Client: What is the target, and where does the antibody sit on it?

Consultant: It is an ArnR1-like winged helix-turn-helix domain-containing protein from an unclassified Methanothrix, possibly just one domain of it. The site is mostly helical, with some adjoining loop residues.

Client: The target sequence is: MPSRRSRDQLVCIILTICLGEGATKTKIIYDAGLNFNTVKSYLGLLIRKGLIEVVQGDLIRYKTTPKGEKALRCLKELEAIYS

The starting antibody Fv is: VH: QVQLQQSDAELVKPGASVKISCKASGYTDNPNSFHWVKQKPEQGLEWIGYIVLEFGLTKYNEKFKGKATLTADKSSSTAYMQLNSLTSEDSAVYFCKMLPPDYWGQGTTLTVSS VL: DIVMTQSQKFMSTSLGNRVSVTCKASQNVNKSVAWFQQKPGQSPKTLIYSASTRQSGVPDRFTGSGSGTDFTLTINNVQSEDLAEYFCQQYYGETWTFGGGTKLEIK

Predicted structure:
């Protein structure tokens, strides 16, 4: 299993990709450089925690919520401390 | 706009090590992943792994563990790949690829010659 | 590892024709497939990701289709600059893998 710090870094990656208008799952997988199952698992967690919301339309998109943006800022601050 | 500049071609002897660089410019903040891809003549493309510039987070194709070591220097926007214990099988063109955005470096030719 | 098979190593066509390059995955990869173009002496260039989404700046005569195990890159109205090798790639699995490539010749 990846370390807690590695997991936090993956969350930062996904939340960043999903800023603004959001992104489709396949775009998230491609941009993150992670495999399908890893991205699927993290998206599930982030949706349950309210950090990402699902946007319905012609294509399903995943969008970082205002709570997710706050979490992203906190995670970036913590990462800076560990560096 | 975005530019990826890889280090110059290398001619090395078997058993040596080499460190190939990939310097990025013109991109916006991230995280940005740098992927490394090996291409031998007549043999297609192999994914080696990636490193996230901002975090130093790595993932390797199992085939290349022990052969390749990926590092990064965020302050200089440069990703590195070190290849160890070189043999003729390591002679190839090595590409770096940024994602996001989706952009490829020009390639670095490595020739391992006895 | 997931094997990506491009059964045709070489294809020949004429200017203006339609050509289809195929790629078969050894297991379901959903739509996690990209297509690359590599012209002689150059770096690869991403044409398609997510099986059918064109990368910015790619002409609309390049289309991608498929899901699961069978994928196709279609080039309509083939132009002389399309002389290249075309690779598929999956990014579904733990290890990213590429097809063996298809070299397109233009008569």
């Amino acid at each position: 299993m990846p370390s807690r710090r590695s997991r936090d870094q993956l969350v930062c990656i996904i939340l960043t990709i999903c800023l603004g208008e959001g992104a489709t799952k396949t775009k998230i997988i491609y941009d993150a450089g992670l495999n399908f199952n890893t991205v699927k698992s993290y998206l599930g967690l982030l949706i349950r925690k309210g950090l990402i919301e699902v946007v319905q339309g012609d294509l399903i998109r995943y969008k970082t919520t205002p709570k997710g943006e706050k979490a992203l800022r906190c995670l970036k601050e913590l990462e800076a401390i560990y560096s | 706009q975005v530019q990826l500049q890889q280090s110059d071609a290398e001619l090395v002897k078997p058993g040596a090590s080499v460190k190939i660089s990939c310097k990025a410019s013109g991109y916006t903040d991230n995280p940005n992943s740098f992927h490394w891809v090996k291409q031998k003549p007549e043999q297609g493309l192999e994914w080696i792994g990636y490193i996230v510039l901002e975090f130093g987070l790595t993932k390797y194709n199992e085939k290349f563990k022990g052969k390749a070591t990926l590092t990064a220097d965020k302050s200089s926007s440069t990703a590195y790949m070190q290849l160890n214990s070189l043999t003729s099988e390591d002679s190839a063109v090595y590409f770096c690829k940024m994602l996001p955005p989706d952009y490829w470096g020009q390639g670095t030719t490595l020739t391992v010659s006895s | 590892d997931i094997v990506m098979t491009q059964s045709q190593k070489f294809m020949s066509t004429s200017l203006g024709n339609r050509v289809s390059v195929t790629c078969k995955a050894s297991q379901n990869v959903n739509k996690s497939v990209a297509w690359f173009q590599q012209k002689p002496g150059q770096s690869p260039k991403t044409l398609i990701y997510s099986a059918s989404t064109r990368q910015s700046g790619v002409p609309d005569r390049f289309t991608g289709s498929g899901s699961g195990t069978d994928f196709t890159l279609t080039i309509n109205n083939v132009q002389s600059e399309d002389l290249a090798e075309y690779f598929c790639q999956q990014y579904y699995g733990e290890t990213w893998t590429f097809g063996g490539g298809t070299k397109l010749e233009i008569k």

Consultant: Every structure and change in binding here is computed from modelled interfaces, not measured. Numbering runs sequentially along each chain, without an antibody scheme. Each mutant is made from and compared with the working design, the best so far.

Client: What does light p.Tyr91Ile do? That CDR-L3 tyrosine rests against target Ile29 and Tyr30.

Consultant: Computed binding is about level, so the tyrosine stays. Isoleucine keeps both contacts, although heavy Leu99 loses touch with target Asp31. A nonpolar side chain seems able to serve here without a ring.

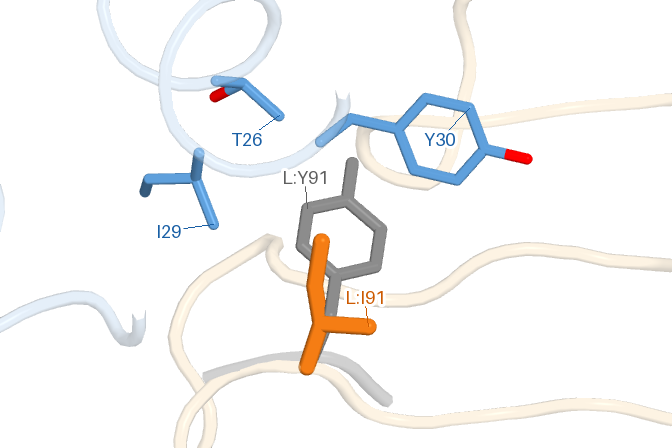
Light p.Tyr91Ile, with the old side chain gray, the new one orange, and target Thr26, Ile29 and Tyr30 blue. These views use one predicted model apiece and draw its polar contacts as dashes; some don't hold up in repeat predictions, and the text doesn't count them.

Client: And light p.Tyr91His, at the same spot?

Consultant: It scores below the working design, with no reliable pose. Histidine is more polar than tyrosine or isoleucine and probably suits this hydrophobic patch less well.

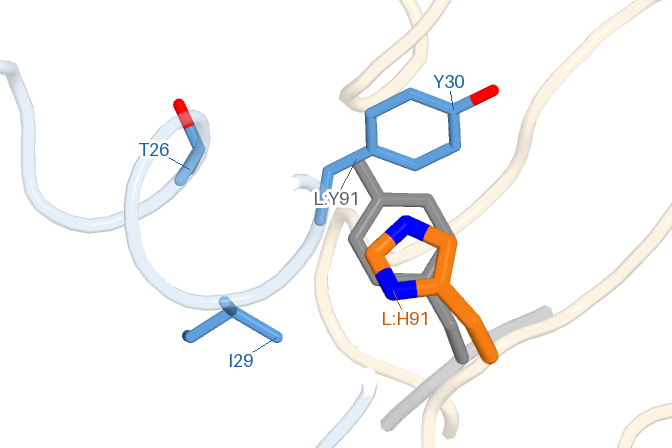
Light p.Tyr91His beside target Thr26, Ile29 and Tyr30.

Client: Next door, light Tyr92 lies against target Phe36, and their backbones share a hydrogen bond. What about light p.Tyr92Trp?

Consultant: Computed binding goes down, and the antibody's placement is uncertain. A backbone bond needs no particular side chain, but the larger ring may be hard to fit while keeping it.

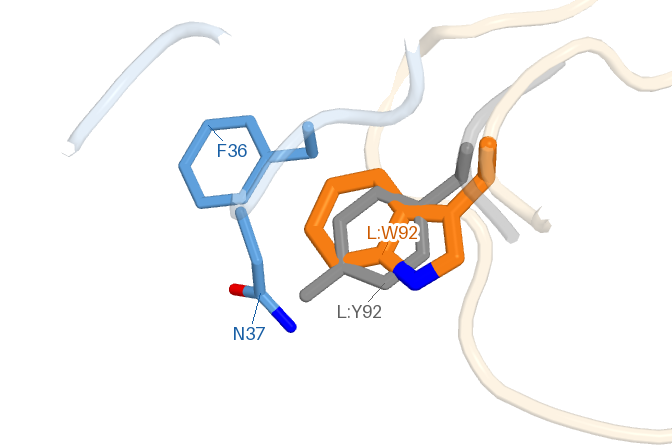
Light p.Tyr92Trp near target Phe36 and Asn37.

Client: Heavy Lys97, in CDR-H3, hydrogen-bonds to target Tyr30. How does heavy p.Lys97Arg fare?

Consultant: This mutant scores below the working design, and its contacts can't be trusted. The charge is preserved, so arginine's greater reach or broader tip may be responsible.

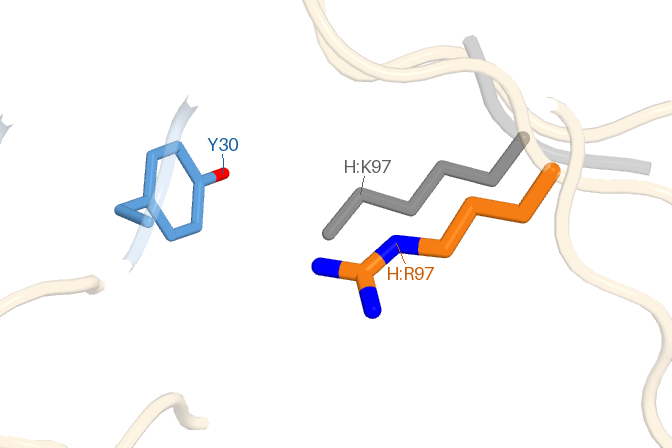
Heavy p.Lys97Arg with target Tyr30.

Client: Light Tyr49, a framework residue, leans on target Lys27 and Tyr30. What happens with light p.Tyr49Asn?

Consultant: Computed binding goes down. No dependable pose emerges, but a short, polar amide probably can't cover the surface that the ring does.

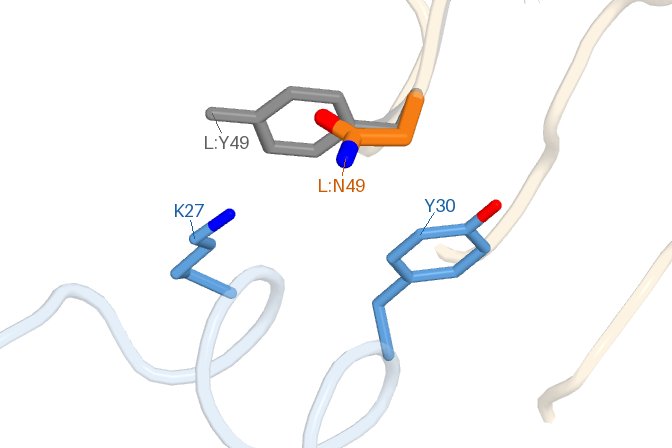
Light p.Tyr49Asn laid onto the earlier design's pose, with target Lys27 and Tyr30.

Client: And light p.Tyr49Leu, facing those same residues?

Consultant: It also scores below the working design, again without a settled pose. Hydrophobicity alone seems insufficient; tyrosine's flat face or length may matter.

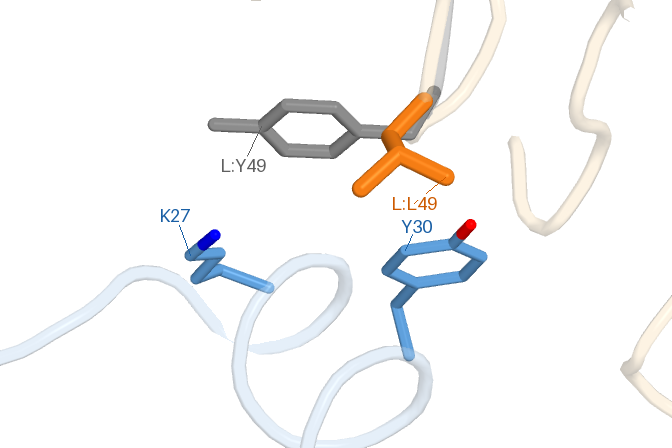
Light p.Tyr49Leu superimposed on the earlier design's pose, with target Lys27 and Tyr30.

Client: What about heavy p.Leu99Glu with light p.Tyr92Leu? The CDR-H3 leucine touches target Tyr30 and Asp31, and the tyrosine meets target Phe36.

Consultant: Together they take computed binding down and leave the geometry unclear. Glutamate might repel target Asp31, or leucine might fit target Phe36 poorly. Neither swap is isolated, and the starting design remains the working design.

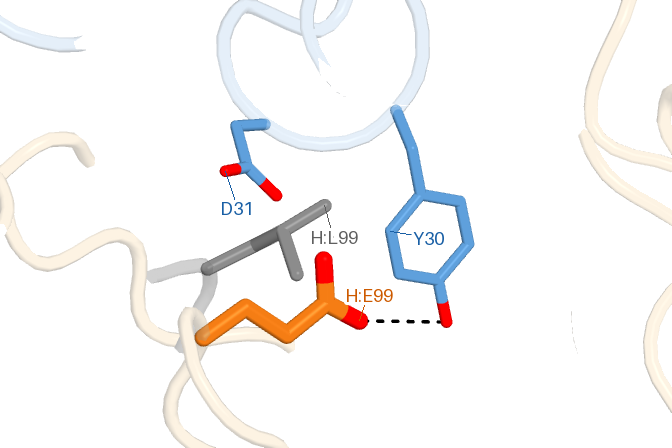
Heavy p.Leu99Glu beside target Tyr30 and Asp31.

Client: Heavy Tyr50, in CDR-H2, covers target Gly33. What does heavy p.Tyr50His give?

Consultant: Essentially a tie, so tyrosine stays. Histidine only grazes the glycine, which suggests that close packing there contributes little in this design.

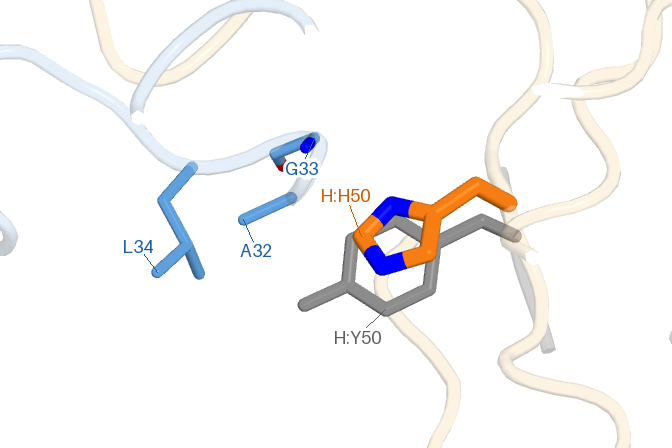
Heavy p.Tyr50His near target Ala32, Gly33 and Leu34.

Client: How about heavy p.Pro101His with light p.Trp96Arg? The CDR-H3 proline has no consistent target contact, and the CDR-L3 tryptophan sits against target Gly33.

Consultant: The mutant scores above the working design, and both swaps carry forward. Light Arg96 still touches target Gly33 and adds hydrogen bonds to the backbone of target Ile29 and Leu34. Arginine is a good donor to exposed carbonyls, such as those where a helix gives way to a loop. Heavy His101 has no lasting target contact, so arginine is the likelier cause, though the histidine could contribute through loop shape.

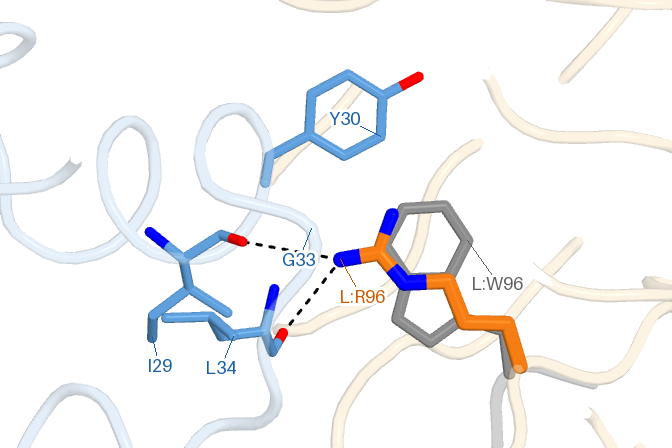
Light p.Trp96Arg with target Ile29, Tyr30, Gly33 and Leu34.

Client: On this background, what does light p.Tyr91His do to the ring facing target Ile29 and Tyr30?

Consultant: Computed binding goes down steeply, with no trustworthy pose. The new background evidently doesn't compensate for what is probably a polarity mismatch.

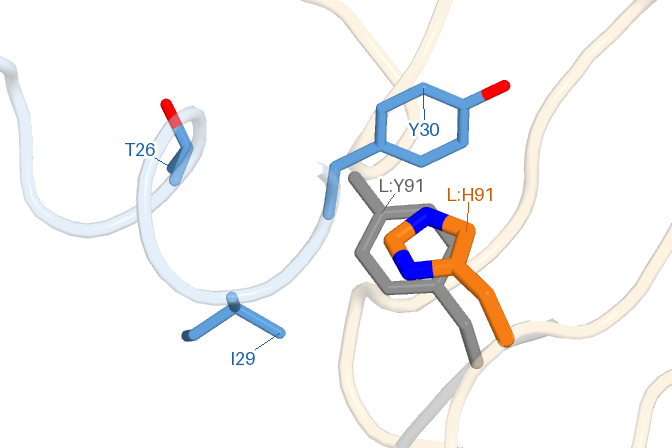
Light p.Tyr91His with target Thr26, Ile29 and Tyr30.

Client: Light Ser32, in CDR-L1, just brushes target Ile29 and Phe36. What about light p.Ser32Asn?

Consultant: It scores far above the working design and takes its place. Asparagine brushes the same residues plus target Thr26, while light Arg96 gains a hydrogen bond to the backbone of target Tyr30. The longer side chain may help seat its neighbours; its own faint contacts don't explain so large a gain.

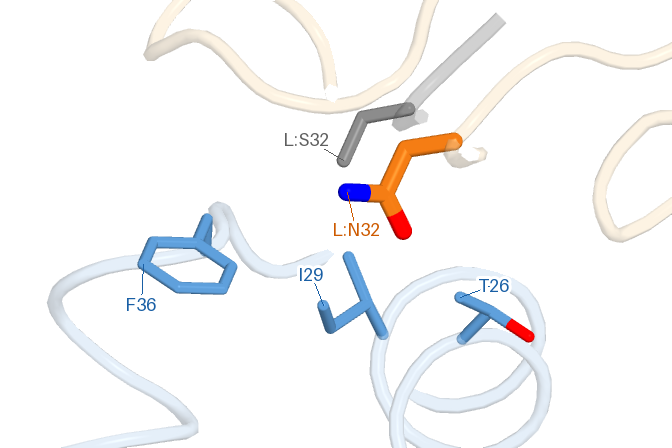
Light p.Ser32Asn beside target Thr26, Ile29 and Phe36.

Client: And heavy p.Pro31Met with light p.Lys31Ser? The CDR-H1 proline nestles against target Ile13 and Thr16, and the CDR-L1 lysine skims target Thr26.

Consultant: Computed binding goes down a long way, and the docking is uncertain. Losing proline's compact ring may disturb the loop or its fit, but the lysine swap could share the blame.

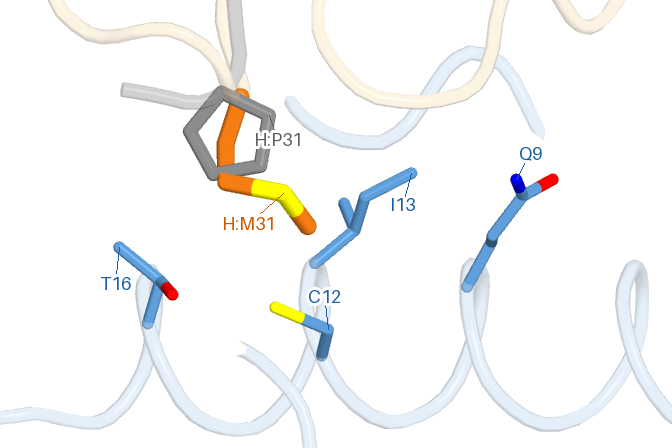
Heavy p.Pro31Met laid onto the earlier design's pose, with target Gln9, Cys12, Ile13 and Thr16.

Client: In CDR-L3, light Gly93 grazes target Asn35, and light Arg96 bonds to the backbone of target Ile29, Tyr30 and Leu34. What do light p.Gly93Asp and light p.Arg96Thr do together?

Consultant: They score below the working design. The aspartate only skims target Asn35 and Asn37, and the threonine makes no consistent target contact. Heavy His35 now touches target Gly33 and bonds to its backbone, while heavy Tyr50 shifts from there to target Leu34. Light Tyr49 loses target Lys27, and light Ser50 loses its hydrogen bond to target Thr26. Threonine probably can't replace arginine's reach, though the aspartate may also matter.

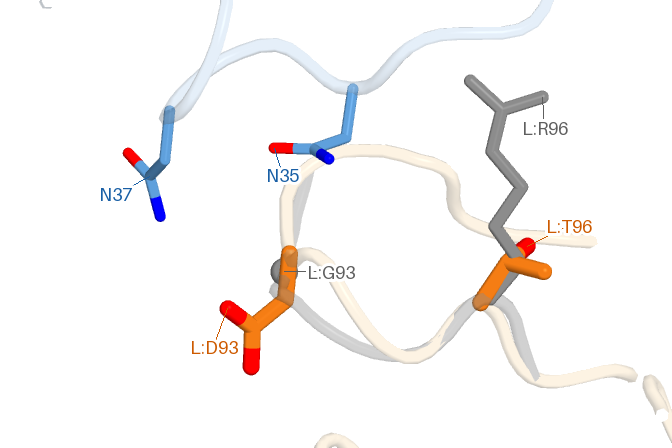
Light p.Arg96Thr and p.Gly93Asp, with the old binder laid onto the new pose, near target Asn35 and Asn37.

Client: What about heavy p.Pro31Met with light p.Tyr91His? The proline meets target Ile13 and Thr16, the tyrosine target Ile29 and Tyr30.

Consultant: That mutant scores far below the working design and has no reliable pose. The histidine swap is already unfavorable alone, so methionine's share is unknown.

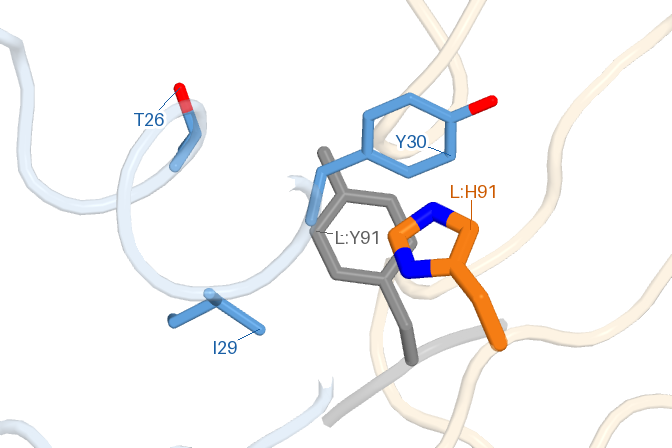
Light p.Tyr91His near target Thr26, Ile29 and Tyr30.

Client: Light Glu94, in CDR-L3, hydrogen-bonds to target Asn35. How does light p.Glu94Asp fare?

Consultant: Computed binding goes up, and the swap joins the working design. Aspartate bonds to the same partner, so the contacts don't explain the gain. Perhaps the shorter side chain gives up less freedom in making the bond.

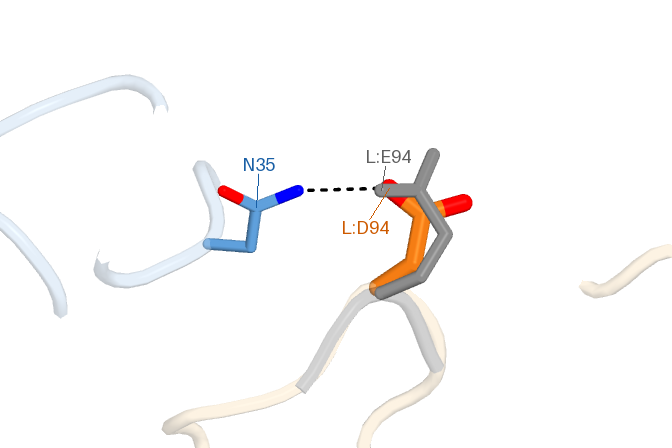
Light p.Glu94Asp with target Asn35.

Client: Heavy Pro100, in CDR-H3, now only brushes target Asp31. What does heavy p.Pro100Gly do?

Consultant: It scores far below the working design, with its placement unresolved. So faint a contact hardly accounts for that. More likely, rigid proline holds a loop shape that flexible glycine cannot.

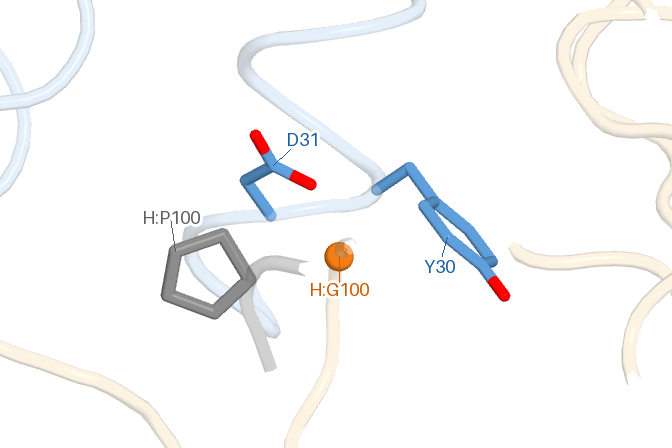
Heavy p.Pro100Gly beside target Tyr30 and Asp31.

Client: With light Asp94 in place, what about heavy p.Pro31Met and light p.Tyr91His again, replacing the partners of target Ile13 and Thr16 and of target Ile29 and Tyr30?

Consultant: Computed binding goes down sharply. The methionine touches target Thr16 and Lys76 but misses Ile13, and the histidine keeps target Tyr30 but misses Ile29. Heavy Leu57 loses target Leu10, and light Arg96 loses its packing and backbone bond with target Tyr30. Poorer cover of the hydrophobic residues is a plausible cause, though the loss can't be divided between the swaps.

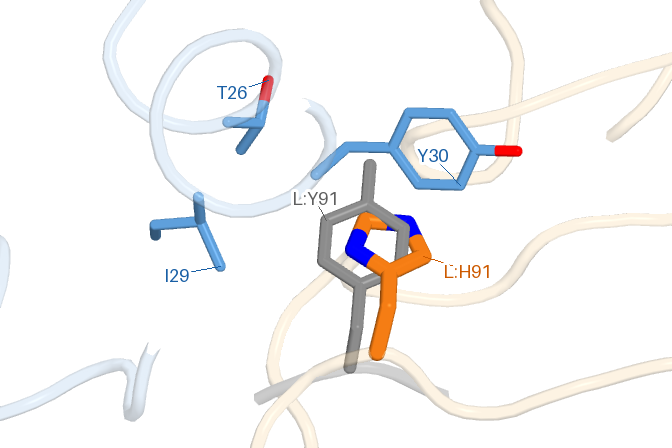
Light p.Tyr91His alongside target Thr26, Ile29 and Tyr30.

Client: Which design is best overall?

Consultant: The one carrying heavy p.Pro101His with light p.Ser32Asn, p.Glu94Asp and p.Trp96Arg. It scores far above the start and its interface is confidently predicted, although whether it really binds is unknown.

Its sequence is: VH: QVQLQQSDAELVKPGASVKISCKASGYTDNPNSFHWVKQKPEQGLEWIGYIVLEFGLTKYNEKFKGKATLTADKSSSTAYMQLNSLTSEDSAVYFCKMLPHDYWGQGTTLTVSS VL: DIVMTQSQKFMSTSLGNRVSVTCKASQNVNKNVAWFQQKPGQSPKTLIYSASTRQSGVPDRFTGSGSGTDFTLTINNVQSEDLAEYFCQQYYGDTRTFGGGTKLEIK

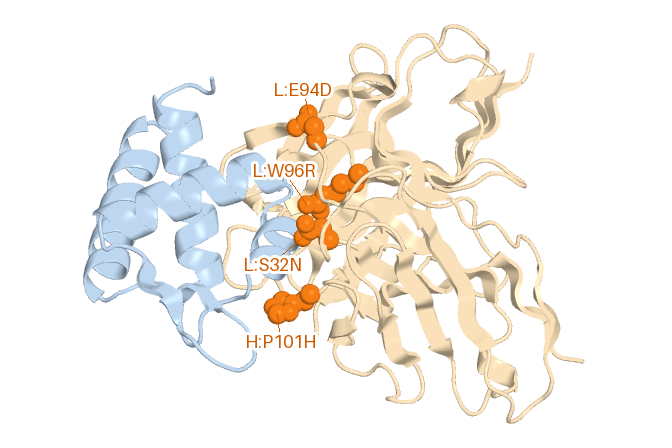
The final complex, with the target pale blue, the binder pale orange and side chains that differ from the start as orange spheres.

Client: So what does this target want from a binder?

Consultant: The predictions favor surrounding target Tyr30, with hydrogen bonds from heavy Lys97 and Asp102 and packing from heavy Leu99 and light Tyr49 and Tyr91. Light position 91 accepts tyrosine or isoleucine, both of which also cover target Ile29.

Around the adjoining target loop, they favor light Arg96 as a long donor to backbone carbonyls, though its gain comes paired with heavy His101. They also favor a short acid at light 94 for target Asn35, asparagine at light 32, and tyrosine at light 92 against target Phe36. In the final model, heavy Tyr50 bonds to the backbone of target Gly33, and light Ser50 to target Thr26. Nonpolar heavy Pro31, Val52, Phe55 and Leu57 cover the patch around target Leu10 and Ile13, although none is varied alone.

The predictions argue against histidine at light 91, asparagine or leucine at light 49, and the bulkier tryptophan at light 92 or arginine at heavy 97. Methionine at heavy 31 is suspect, though seen only in pairs. They also favor keeping proline over glycine at heavy 100, where a residue that hardly meets the target may still hold its neighbours in place.